User: I have an antibody Fv and a target to go with it, a bulb-type lectin domain-containing protein from Sphingomonas. I'd like to go through some mutations one at a time and learn what each does.
The target sequence, possibly one domain of the full protein: MRVLILAALALPLLAAKSDPLAGRVAGPPQRCISLMSQQGLYIADENLILAQQSGRRIWRANTVGRCSMQSLDTLIVDVYGSQVCRNDRYRVLRTGTSIPGPYCRFESFTPYEKPPKN
The starting Fv, heavy chain and light chain: VH: QVQLKQSGPGLVQPSQSLSITCTVSGFSLYNNHVHWVRQSPGKGLEWLGLIKNGRNTAYSPAFISRLSISEDNSKSQVFFKMNSLQADDTAIYFCARTRLIEYSVPMDYWGQGTSVTVSS VL: DIVMTQSQKFMSTTVGDRVSITCKASQNINNLLAWYQQKPGQSPKLLIYSASNRYTGVPDRFTGSGSGTDFTLTISNMQSEDLADYFCQQYSSLSPYTFGGGTKLEIK

A model of the two together, with the target as the first chain:
């Protein structure tokens, strides 16, 4: 097992990664998200694309089909204006390559919010 | 304006731990790799590891047993900790970023370096 | 590990000369090679990425070439501010990334 495979195996020698959505409640999926109030979309882990809006809200991107992605890969998003919407395209740049992979598309975006205090 | 500013002690006793903080500005820790590299007269430049988005790390196999990289995105800080230092760990330690956009661009901005001496 | 070899540890030169610094990888790294310049007491500065692309603000007298295993950094019309250490680095394999041993340019 090499370093990349070792990270995927979650062996007892490595601390388990926390779920970035743990304790949050999913809201209804939306067609678009605004980039003006966010730090942008990023690959948080294998098959997990997030955008941080605030300490209370994280967006999860839902995608059409599966584009291969690893935790250290780079997300390249075709942005048209201040929003990213259903059917907008992204590609994955694999670490250790110089050419991005094939185009893939977003389906929707699900907000995850922390419950209110009390 | 992209900057990486380093802090930490310059003198460490053998078997102790080294801790360095890299404070960044002008870019997001969510969308960039921050690397750690050291430079010593005997071994030149050595890549130690990286972190992305506060949770994804990769470490050089030579250092994985004693190196920990973490970050606090709310403070724009990356933390480097290396345990069990010996004399041959005497080096200048750098943090550096990889720009993650349409093309893989290697380490384009570097911190000023932290000179670390491990006294015998 | 991918070994990066800069066989010329020192090179003597004069202002106005053309200088070529070589770097050899122990295996194919395609074009995933960077060149850095480092002056005494300073951090490395990126000159070239993807073997031949100049980073922003790098003078056009710096030219990178090569692919696969054999790479060259060429400085045309050498200037006094170009006296520095030069390092190549592969970023094809993350286990680990590796640097060449460096080439120091000196005045004759």
């Amino acid at each position: 097992m090499r370093v990349l495979i070792l990270a995927a195996l979650a062996l007892p020698l490595l601390a388990a990664k926390s779920d970035p959505l743990a304790g949050r409640v999913a809201g209804p999926p939306q067609r678009c998200i605004s980039l003006m109030s966010q730090q942008g979309l990023y690959i948080a882990d294998e098959n997990l694309i997030l955008a941080q809006q605030s300490g209370r809200r994280i967006w999860r991107a839902n995608t059409v089909g599966r584009c291969s992605m690893q935790s250290l890969d780079t997300l390249i998003v075709d942005v048209y204006g201040s929003q990213v919407c259903r059917n907008d395209r992204y590609r994955v740049l694999r670490t250790g390559t110089s050419i991005p992979g094939p185009y893939c598309r977003f389906e929707s975006f699900t907000p995850y919010e922390k419950p209110p205090k009390n | 304006q992209v900057q990486l500013k380093q802090s930490g002690p310059g003198l460490v006793q053998p078997s102790q731990s080294l801790s360095i903080t890299c404070t960044v500005s002008g870019f997001s820790l969510y969308n960039n790799h921050v690397h750690w590299v050291r430079q010593s007269p005997g071994k030149g430049l050595e890549w130690l590891g990286l972190i992305k988005n506060g949770r994804n790390t990769a470490y050089s196999p030579a250092f994985i047993s004693r190196l920990s990289i973490s970050e606090d995105n709310s403070k724009s800080q990356v933390f480097f900790k290396m345990n069990s230092l010996q004399a041959d760990d005497t080096a200048i330690y750098f943090c550096a970023r990889t720009r993650l956009i349409e093309y893989s661009v290697p380490m384009d901005y570097w911190g000023q370096g932290t000179s670390v001496t491990v006294s015998s | 590990d991918i070994v990066m070899t800069q066989s010329q540890k020192f090179m003597s030169t004069t202002v106005g000369d053309r200088v070529s610094i070589t770097c050899k990888a122990s295996q194919n790294i395609n074009n995933l090679l960077a060149w850095y310049q480092q002056k005494p007491g300073q951090s490395p500065k990126l000159l070239i990425y993807s073997a031949s692309n100049r980073y922003t603000g790098v003078p056009d007298r710096f030219t990178g070439s090569g692919s696969g295993t054999d790479f060259t950094l060429t400085i045309s019309n050498m200037q006094s501010e170009d006296l520095a250490d030069y390092f190549c680095q592969q970023y094809s394999s993350l286990s680990p990334y590796t640097f060449g041993g460096g080439t120091k340019l000196e005045i004759k």
Where does the antibody sit, and what holds it there?

Reply: It sits on a surface built mostly from strands and the loops between them. Numbering runs sequentially along each chain, so it isn't an antibody numbering scheme. The structures and the binding verdicts here are all computed estimates of interface quality, and no experiment stands behind them.

The heavy chain does most of the work. In CDR-H1, heavy-chain Tyr30 lies against target Gln39, Tyr42 and Gln52, while heavy-chain Asn31 and His33 hydrogen-bond to the backbone of target Gln39 and Leu72. In CDR-H2, heavy-chain Lys52, Asn53, Arg55 and Asn56 reach the backbone of the 43-45 strand and the 71-73 loop, and Arg55 also forms a salt bridge with target Asp45. Heavy-chain Leu50 rests on target Leu72, and in CDR-H3 heavy-chain Leu100 rests on target Thr74. The light chain adds Leu32, over target Gly96, Thr97 and Ser98, and Leu94, against target Thr95.

I'll call the best design so far the parent sequence. A mutation is kept only if it is predicted to improve on that parent.

User: Trial 1 is heavy-chain L100N. Leu100 is the CDR-H3 residue resting on target Thr74. Is the L100N variant predicted to bind the target less well than the parent sequence?

Reply: Yes, less well, according to the prediction, so the parent sequence stays as it is. The model finds no reliable placement for the variant, which leaves no new contacts to read. A likely reason is that asparagine swaps a greasy side chain for a polar one, giving up hydrophobic contact.

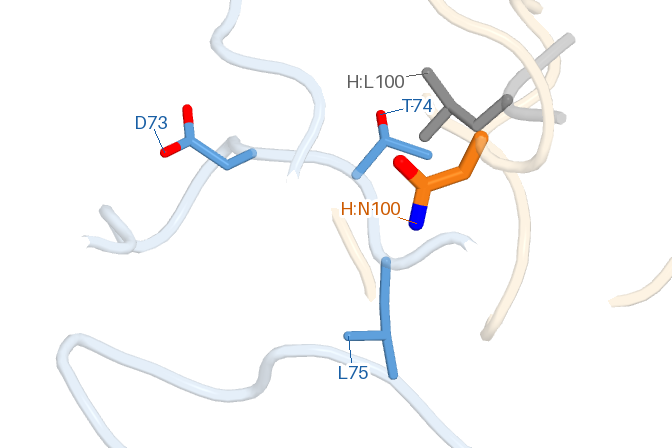
Heavy-chain L100N, with the old side chain in gray, the new one in orange and target Asp73, Thr74 and Leu75 in blue, the variant laid onto the earlier design's pose. Only one of the repeated predictions is pictured each time, with dashes for its possible hydrogen bonds; the text counts only contacts that most of the models share.

User: Trial 2 is heavy-chain T98A, near the start of CDR-H3. Thr98 has no steady contact with the target. With T98A, is predicted binding tightened or loosened?

Reply: Loosened, by the look of the prediction, and the mutation is dropped. Again the model gives no dependable pose. Since Thr98 wasn't holding the target to begin with, the contacts don't explain the loss. An indirect effect on the CDR-H3 loop is possible, but nothing here shows it.

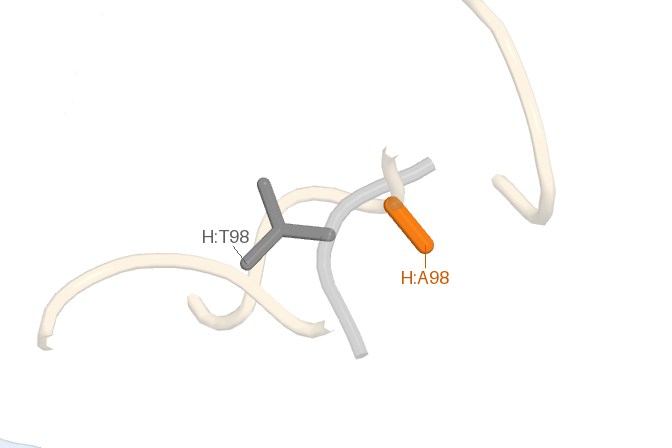
Heavy-chain T98A, with no target residue close enough to be drawn.

User: Trial 3 is heavy-chain Y30N, in CDR-H1. Tyr30 lies against target Gln39, Tyr42 and Gln52. How is predicted binding affected by Y30N?

Reply: Negatively, on the model's estimate, so Tyr30 stays. No trustworthy arrangement comes out for Asn30, so its contacts can't be described. The plausible reason is lost surface: tyrosine has a broad aromatic ring to lay over those three residues, and asparagine is small and polar.

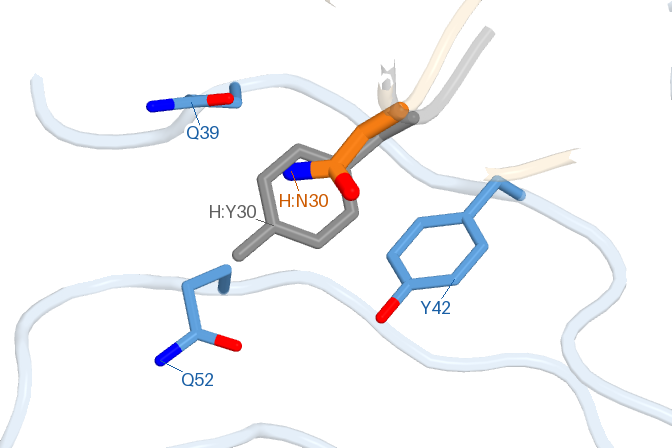
Heavy-chain Y30N beside target Gln39, Tyr42 and Gln52, the variant laid onto the earlier design's pose.

User: Trial 4 is heavy-chain P106V, towards the end of CDR-H3. Pro106 doesn't steadily touch the target. Is this variant predicted to bind less well than the parent sequence?

Reply: No, it is predicted to bind far better, and P106V is carried forward into the new parent sequence. Val106 doesn't touch the target either. The gains appear elsewhere in the loop: heavy-chain Leu100 and Tyr103 now both lie against target Ile76, and Tyr103 hydrogen-bonds to target Arg91. Heavy-chain His33 loses its hydrogen bond to the backbone of target Leu72. Proline is unusually rigid, so replacing it may let CDR-H3 settle differently, though that is an inference.

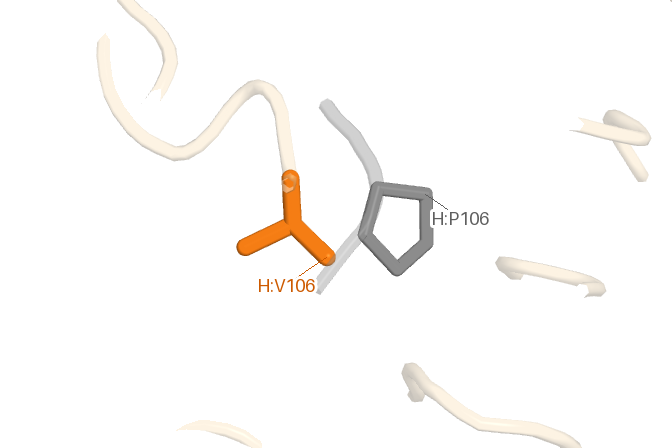
Heavy-chain P106V, with no target residue close enough to be drawn.

User: Trial 5 returns to Leu100, this time with heavy-chain L100V. In the new parent sequence Leu100 rests on target Thr74 and Ile76. With L100V, is predicted binding tightened or loosened?

Reply: Loosened, as the model sees it, and leucine is kept. Val100 still meets target Thr74 and now reaches target Leu93, but it gives up Ile76. Nearby, His33 regains its hydrogen bond to the backbone of target Leu72, while heavy-chain Lys52 loses one to the backbone of Ser71. Valine is greasy too, so the likely shortfall is size: it is shorter than leucine.

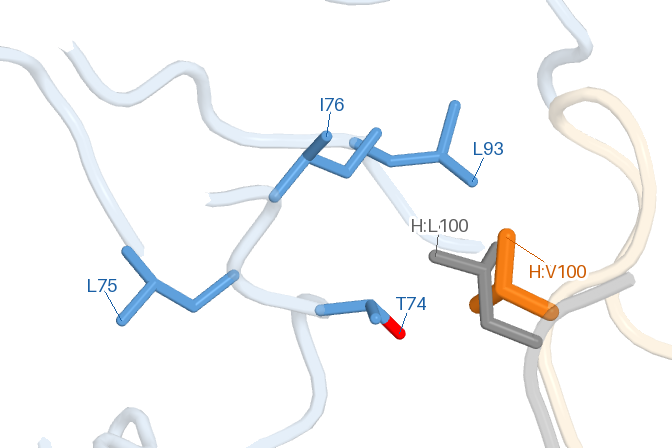
Heavy-chain L100V with target Thr74, Leu75, Ile76 and Leu93.

User: Trial 6 is heavy-chain Y103G, also in CDR-H3. Tyr103 lies against target Ile76 and Pro100 and hydrogen-bonds to target Arg91. How is predicted binding affected?

Reply: Negatively, and by a large margin in the prediction, so the mutation is rejected. Gly103 only grazes target Leu93, Thr97, Ser98 and Ile99, and light-chain Leu32 also loses its contact with target Gly96. Glycine has no side chain, so the ring's hydrophobic contact and the hydrogen bond to Arg91 both go, which probably accounts for much of the drop.

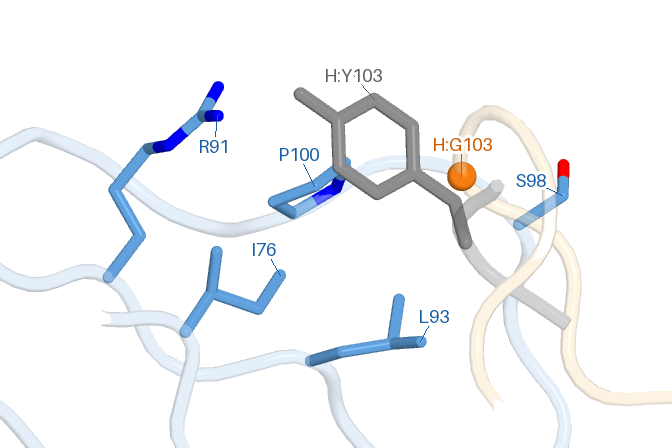
Heavy-chain Y103G with target Ile76, Arg91, Leu93, Ser98 and Pro100.

User: Trial 7 is heavy-chain R55M, in CDR-H2. Arg55 forms the salt bridge with target Asp45, hydrogen-bonds to the backbone of target Ser18 and Ala44, and lies against target Pro20 and Lys17, although Lys17 carries the same charge. Is R55M predicted to bind less well than the parent sequence?

Reply: Yes, far less well by the model's reckoning, and Arg55 stays. No dependable pose emerges for Met55. Methionine is uncharged and can't form the salt bridge or replace those side-chain hydrogen bonds, which is the likely reason. Whatever strain Arg55 suffers beside Lys17, removing its charge doesn't help in the prediction.

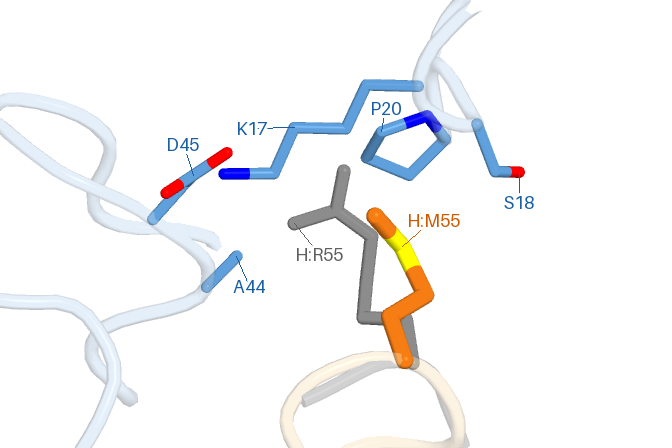
Heavy-chain R55M with target Lys17, Ser18, Pro20, Ala44 and Asp45.

User: Trial 8 is heavy-chain Y103K. The tyrosine being replaced still has its contacts with target Ile76 and Pro100 and its hydrogen bond to target Arg91. With Y103K, is predicted binding tightened or loosened?

Reply: Loosened, and heavily, by the look of the prediction, so the parent sequence is unchanged. The model can't place Lys103 with any assurance. Lysine is long, but it has no aromatic ring, and it would bring a positive charge towards target Arg91, which is also positive. Either could plausibly contribute.

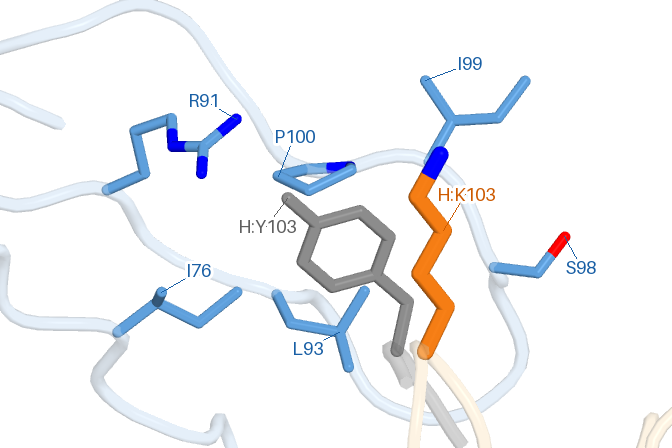
Heavy-chain Y103K with target Ile76, Arg91, Leu93, Ser98, Ile99 and Pro100, the variant laid onto the earlier design's pose.

User: Trial 9 is heavy-chain N56R, in CDR-H2. Asn56 hydrogen-bonds to target Lys17 and to the backbone of target Ala44 and Ser71, and it also lies against Ser71. How is predicted binding affected by N56R?

Reply: Negatively, and the predicted drop is large, so asparagine remains. Arg56 does form a salt bridge with target Asp45 and touches target Lys17 and Ser71. However, the hydrogen bonds made by Asn56 are gone, and heavy-chain Arg55 no longer lies against Lys17. Arg55 already serves Asp45, so a second arginine probably adds more repulsion near Lys17 than benefit.

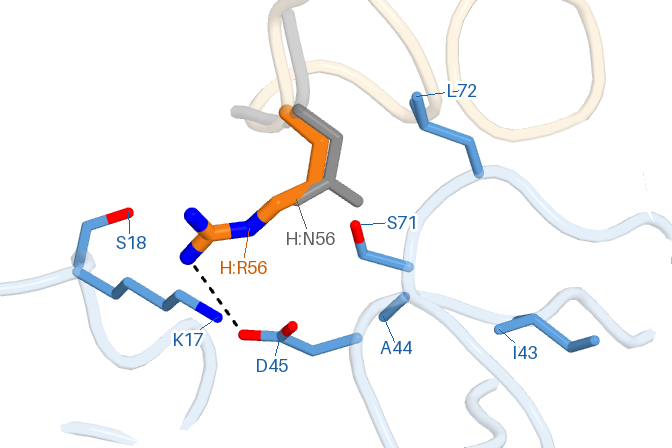
Heavy-chain N56R with target Lys17, Ser18, Ile43, Ala44, Asp45, Ser71 and Leu72.

User: Trial 10 is heavy-chain S104Y, next to Tyr103 in CDR-H3. Ser104 makes only slight contact with target Leu93. Is S104Y predicted to bind less well than the parent sequence?

Reply: Yes, far less well in the prediction, and the serine is kept. There is no reliable pose for Tyr104, so the contacts don't reveal the cause. The large jump in size suggests crowding, but that is only a guess.

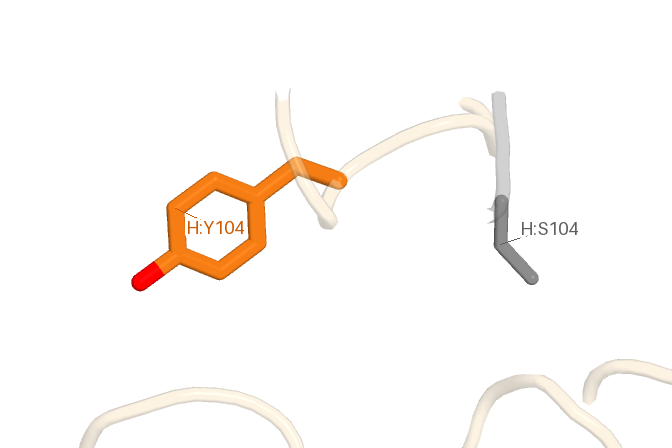
Heavy-chain S104Y, the variant laid onto the earlier design's pose, with no target residue close enough to be drawn.

User: Trial 11 is heavy-chain H33Q, in CDR-H1. In the present parent sequence His33 has only a light touch on target Leu72. With H33Q, is predicted binding tightened or loosened?

Reply: Tightened, by the model's estimate, so H33Q joins P106V in the parent sequence. The visible change is small: Gln33 lightly touches target Leu72 and Thr74. Glutamine is polar and flexible, which may suit this spot, but contacts this faint don't really explain the improvement.

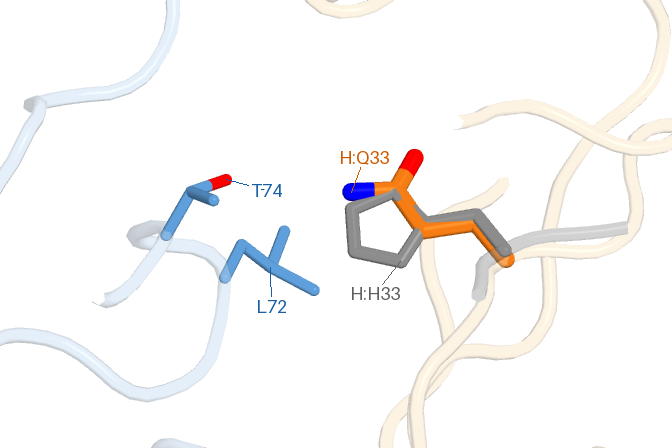
Heavy-chain H33Q with target Leu72 and Thr74.

User: Trial 12 combines two mutations, heavy-chain T98A and light-chain S92K. Thr98 has no steady contact with the target, and light-chain Ser92, in CDR-L3, just brushes target Gly96. How is predicted binding affected by the pair?

Reply: Positively, according to the prediction, and both mutations enter the parent sequence. Ala98 still makes no steady contact, and Lys92 only brushes Gly96, as the serine does. The one new contact is elsewhere, where heavy-chain Val105 now rests on target Thr74. The credit can't be divided. T98A alone is predicted to be worse in trial 2, but that is in the starting sequence, before P106V and H33Q, and S92K isn't tested alone.

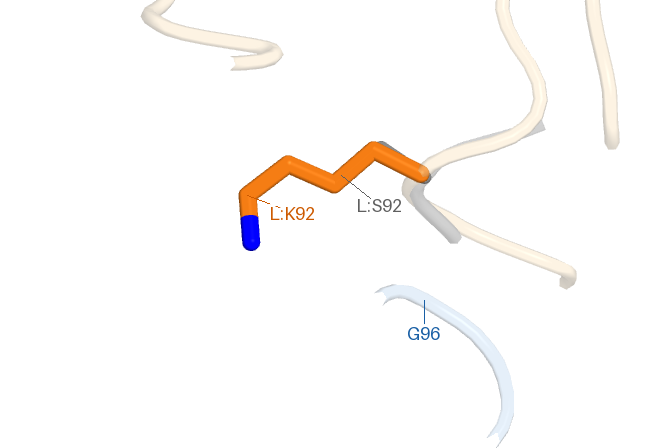
Light-chain S92K, one of the two mutations in this trial, with target Gly96.

User: Trial 13 is heavy-chain Y103E. Tyr103 keeps its place against target Ile76 and Pro100, with its hydrogen bond to target Arg91. Is Y103E predicted to bind less well than the parent sequence?

Reply: Yes, less well on the model's account, so tyrosine stays. Glu103 forms a salt bridge with Arg91 and still touches Pro100, but it loses Ile76. Opposite charge seems not to make up for the missing aromatic ring.

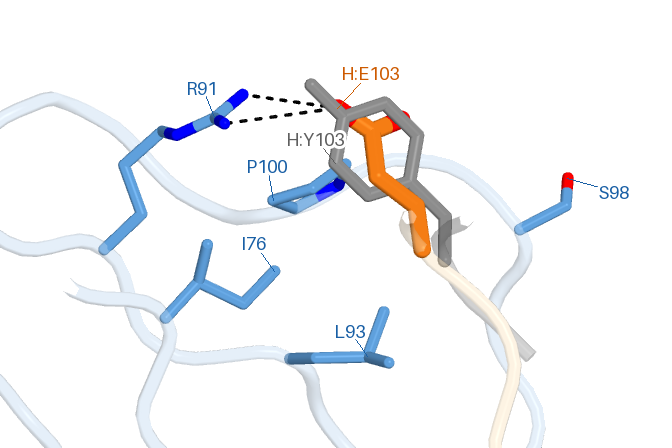
Heavy-chain Y103E with target Ile76, Arg91, Leu93, Ser98 and Pro100.

User: Trial 14 is light-chain L32S, in CDR-L1. Leu32 covers target Gly96, Thr97 and Ser98. With L32S, is predicted binding tightened or loosened?

Reply: Loosened, going by the prediction, and Leu32 is retained. Ser32 manages only a faint touch on Ser98. Serine is smaller and polar, so the likely cost is the hydrophobic cover over that loop.

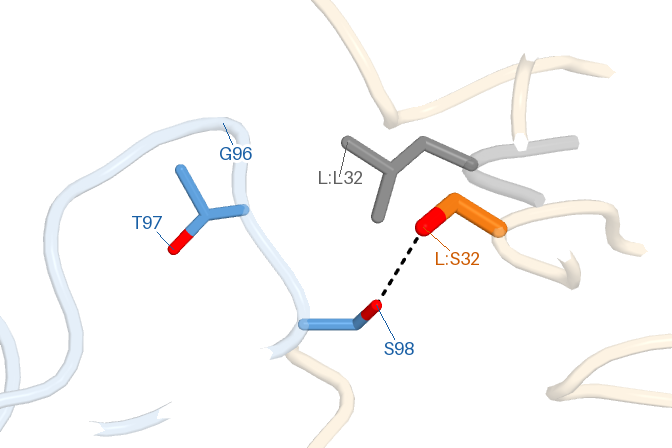
Light-chain L32S with target Gly96, Thr97 and Ser98.

User: Trial 15 is heavy-chain L50M, in CDR-H2. Leu50 now makes only slight contact with target Leu72. How is predicted binding affected by L50M?

Reply: It isn't, really, as far as the model can tell, so the parent sequence keeps leucine. Met50 rests more firmly on Leu72, yet the prediction doesn't move. Both side chains are greasy and similar in size, which may be why they are interchangeable here.

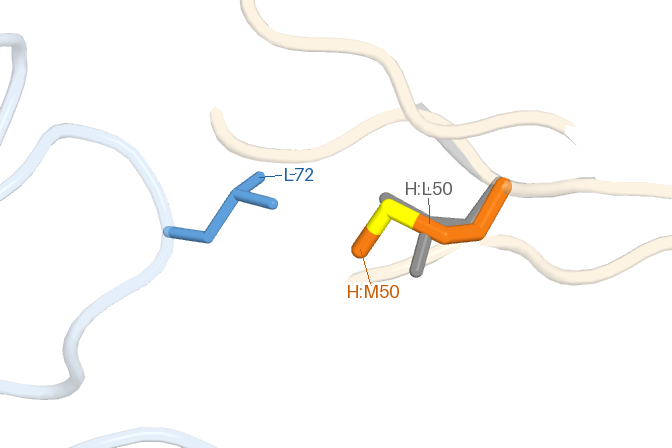
Heavy-chain L50M with target Leu72.

User: Trial 16 is light-chain N31D, in CDR-L1. Asn31 hydrogen-bonds to target Ser98. Is N31D predicted to bind less well than the parent sequence?

Reply: No, just as well by the prediction, which gives no reason to change the parent sequence. Asp31 also hydrogen-bonds to Ser98. The added negative charge appears to bring neither gain nor harm.

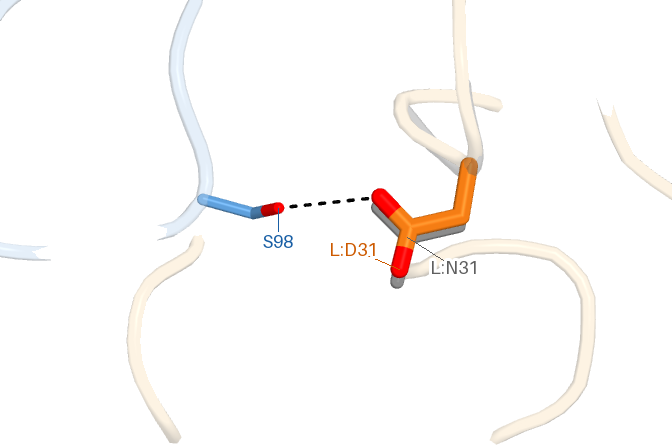
Light-chain N31D with target Ser98.

User: Trial 17 is light-chain K92M. Lys92, which arrives with trial 12, only brushes target Gly96. With K92M, is predicted binding tightened or loosened?

Reply: Seemingly neither, on the model's estimate, and lysine stays. Met92 brushes Gly96 in much the same way. Losing the positive charge makes no visible difference, so that charge is probably not important here.

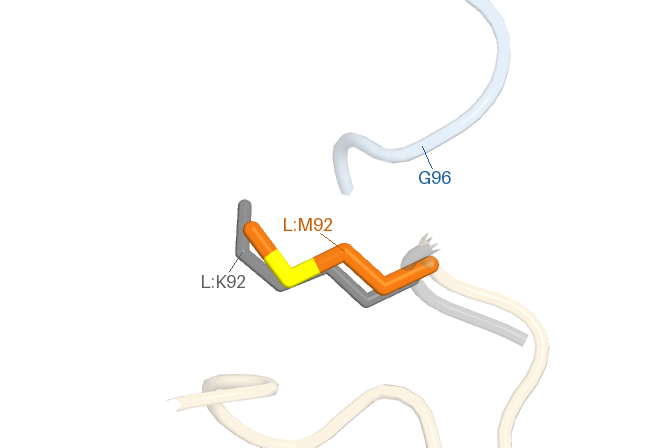
Light-chain K92M with target Gly96.

User: Which design stands at the end of the trials?

Reply: The parent sequence from trial 12, which carries heavy-chain H33Q, T98A and P106V and light-chain S92K. It is predicted to bind far better than the starting Fv.
The final Fv, heavy chain and light chain: VH: QVQLKQSGPGLVQPSQSLSITCTVSGFSLYNNQVHWVRQSPGKGLEWLGLIKNGRNTAYSPAFISRLSISEDNSKSQVFFKMNSLQADDTAIYFCARARLIEYSVVMDYWGQGTSVTVSS VL: DIVMTQSQKFMSTTVGDRVSITCKASQNINNLLAWYQQKPGQSPKLLIYSASNRYTGVPDRFTGSGSGTDFTLTISNMQSEDLADYFCQQYKSLSPYTFGGGTKLEIK

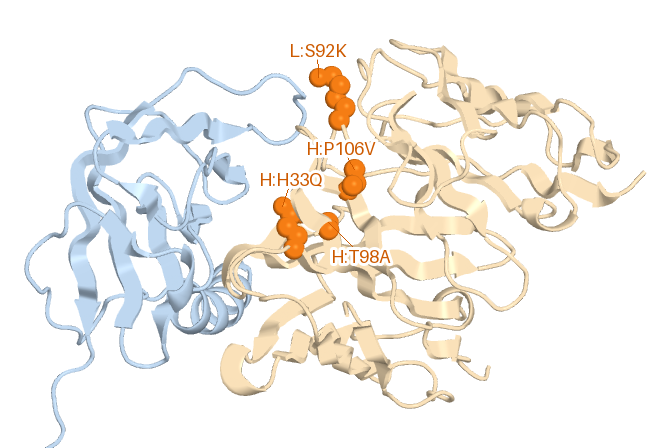
The whole final complex, with the target in pale blue, the binder in pale orange and the side chains that differ from the start as orange spheres.

User: So what does this target want from a binder?

Reply: The predictions favor a heavy chain that combines precise polar contacts in CDR-H2 with a greasy, aromatic CDR-H3. At heavy-chain position 55 they favor arginine, which pairs with target Asp45 and reaches the backbone of Ser18 and Ala44. At position 56 they favor asparagine, a small polar residue, over another positive charge beside target Lys17.

In CDR-H3, position 103 looks best as tyrosine. Glycine, lysine and glutamate all score worse in the predictions, even though glutamate pairs with target Arg91, so the ring's contact with Ile76 seems to matter alongside the polar one. Position 100 favors leucine over polar asparagine or shorter valine. Position 104 favors small serine over bulky tyrosine. Position 106 is a reminder that a residue away from the target can matter, since valine there is predicted to be far better than proline.

In CDR-H1, position 30 favors tyrosine's broad ring over asparagine, and position 33 favors glutamine over histidine, for reasons the contacts leave unclear. On the light chain, position 32 favors greasy leucine over serine. Heavy-chain position 50 accepts leucine or methionine, light-chain position 31 accepts asparagine or aspartate, and light-chain position 92 accepts lysine or methionine. The benefit of T98A with S92K belongs to the pair until each is tested separately in the same parent sequence.

What the predictions advise against is stripping the greasy or aromatic side chains from the center of the interface, losing the charge that meets Asp45, or crowding more positive charge around Lys17.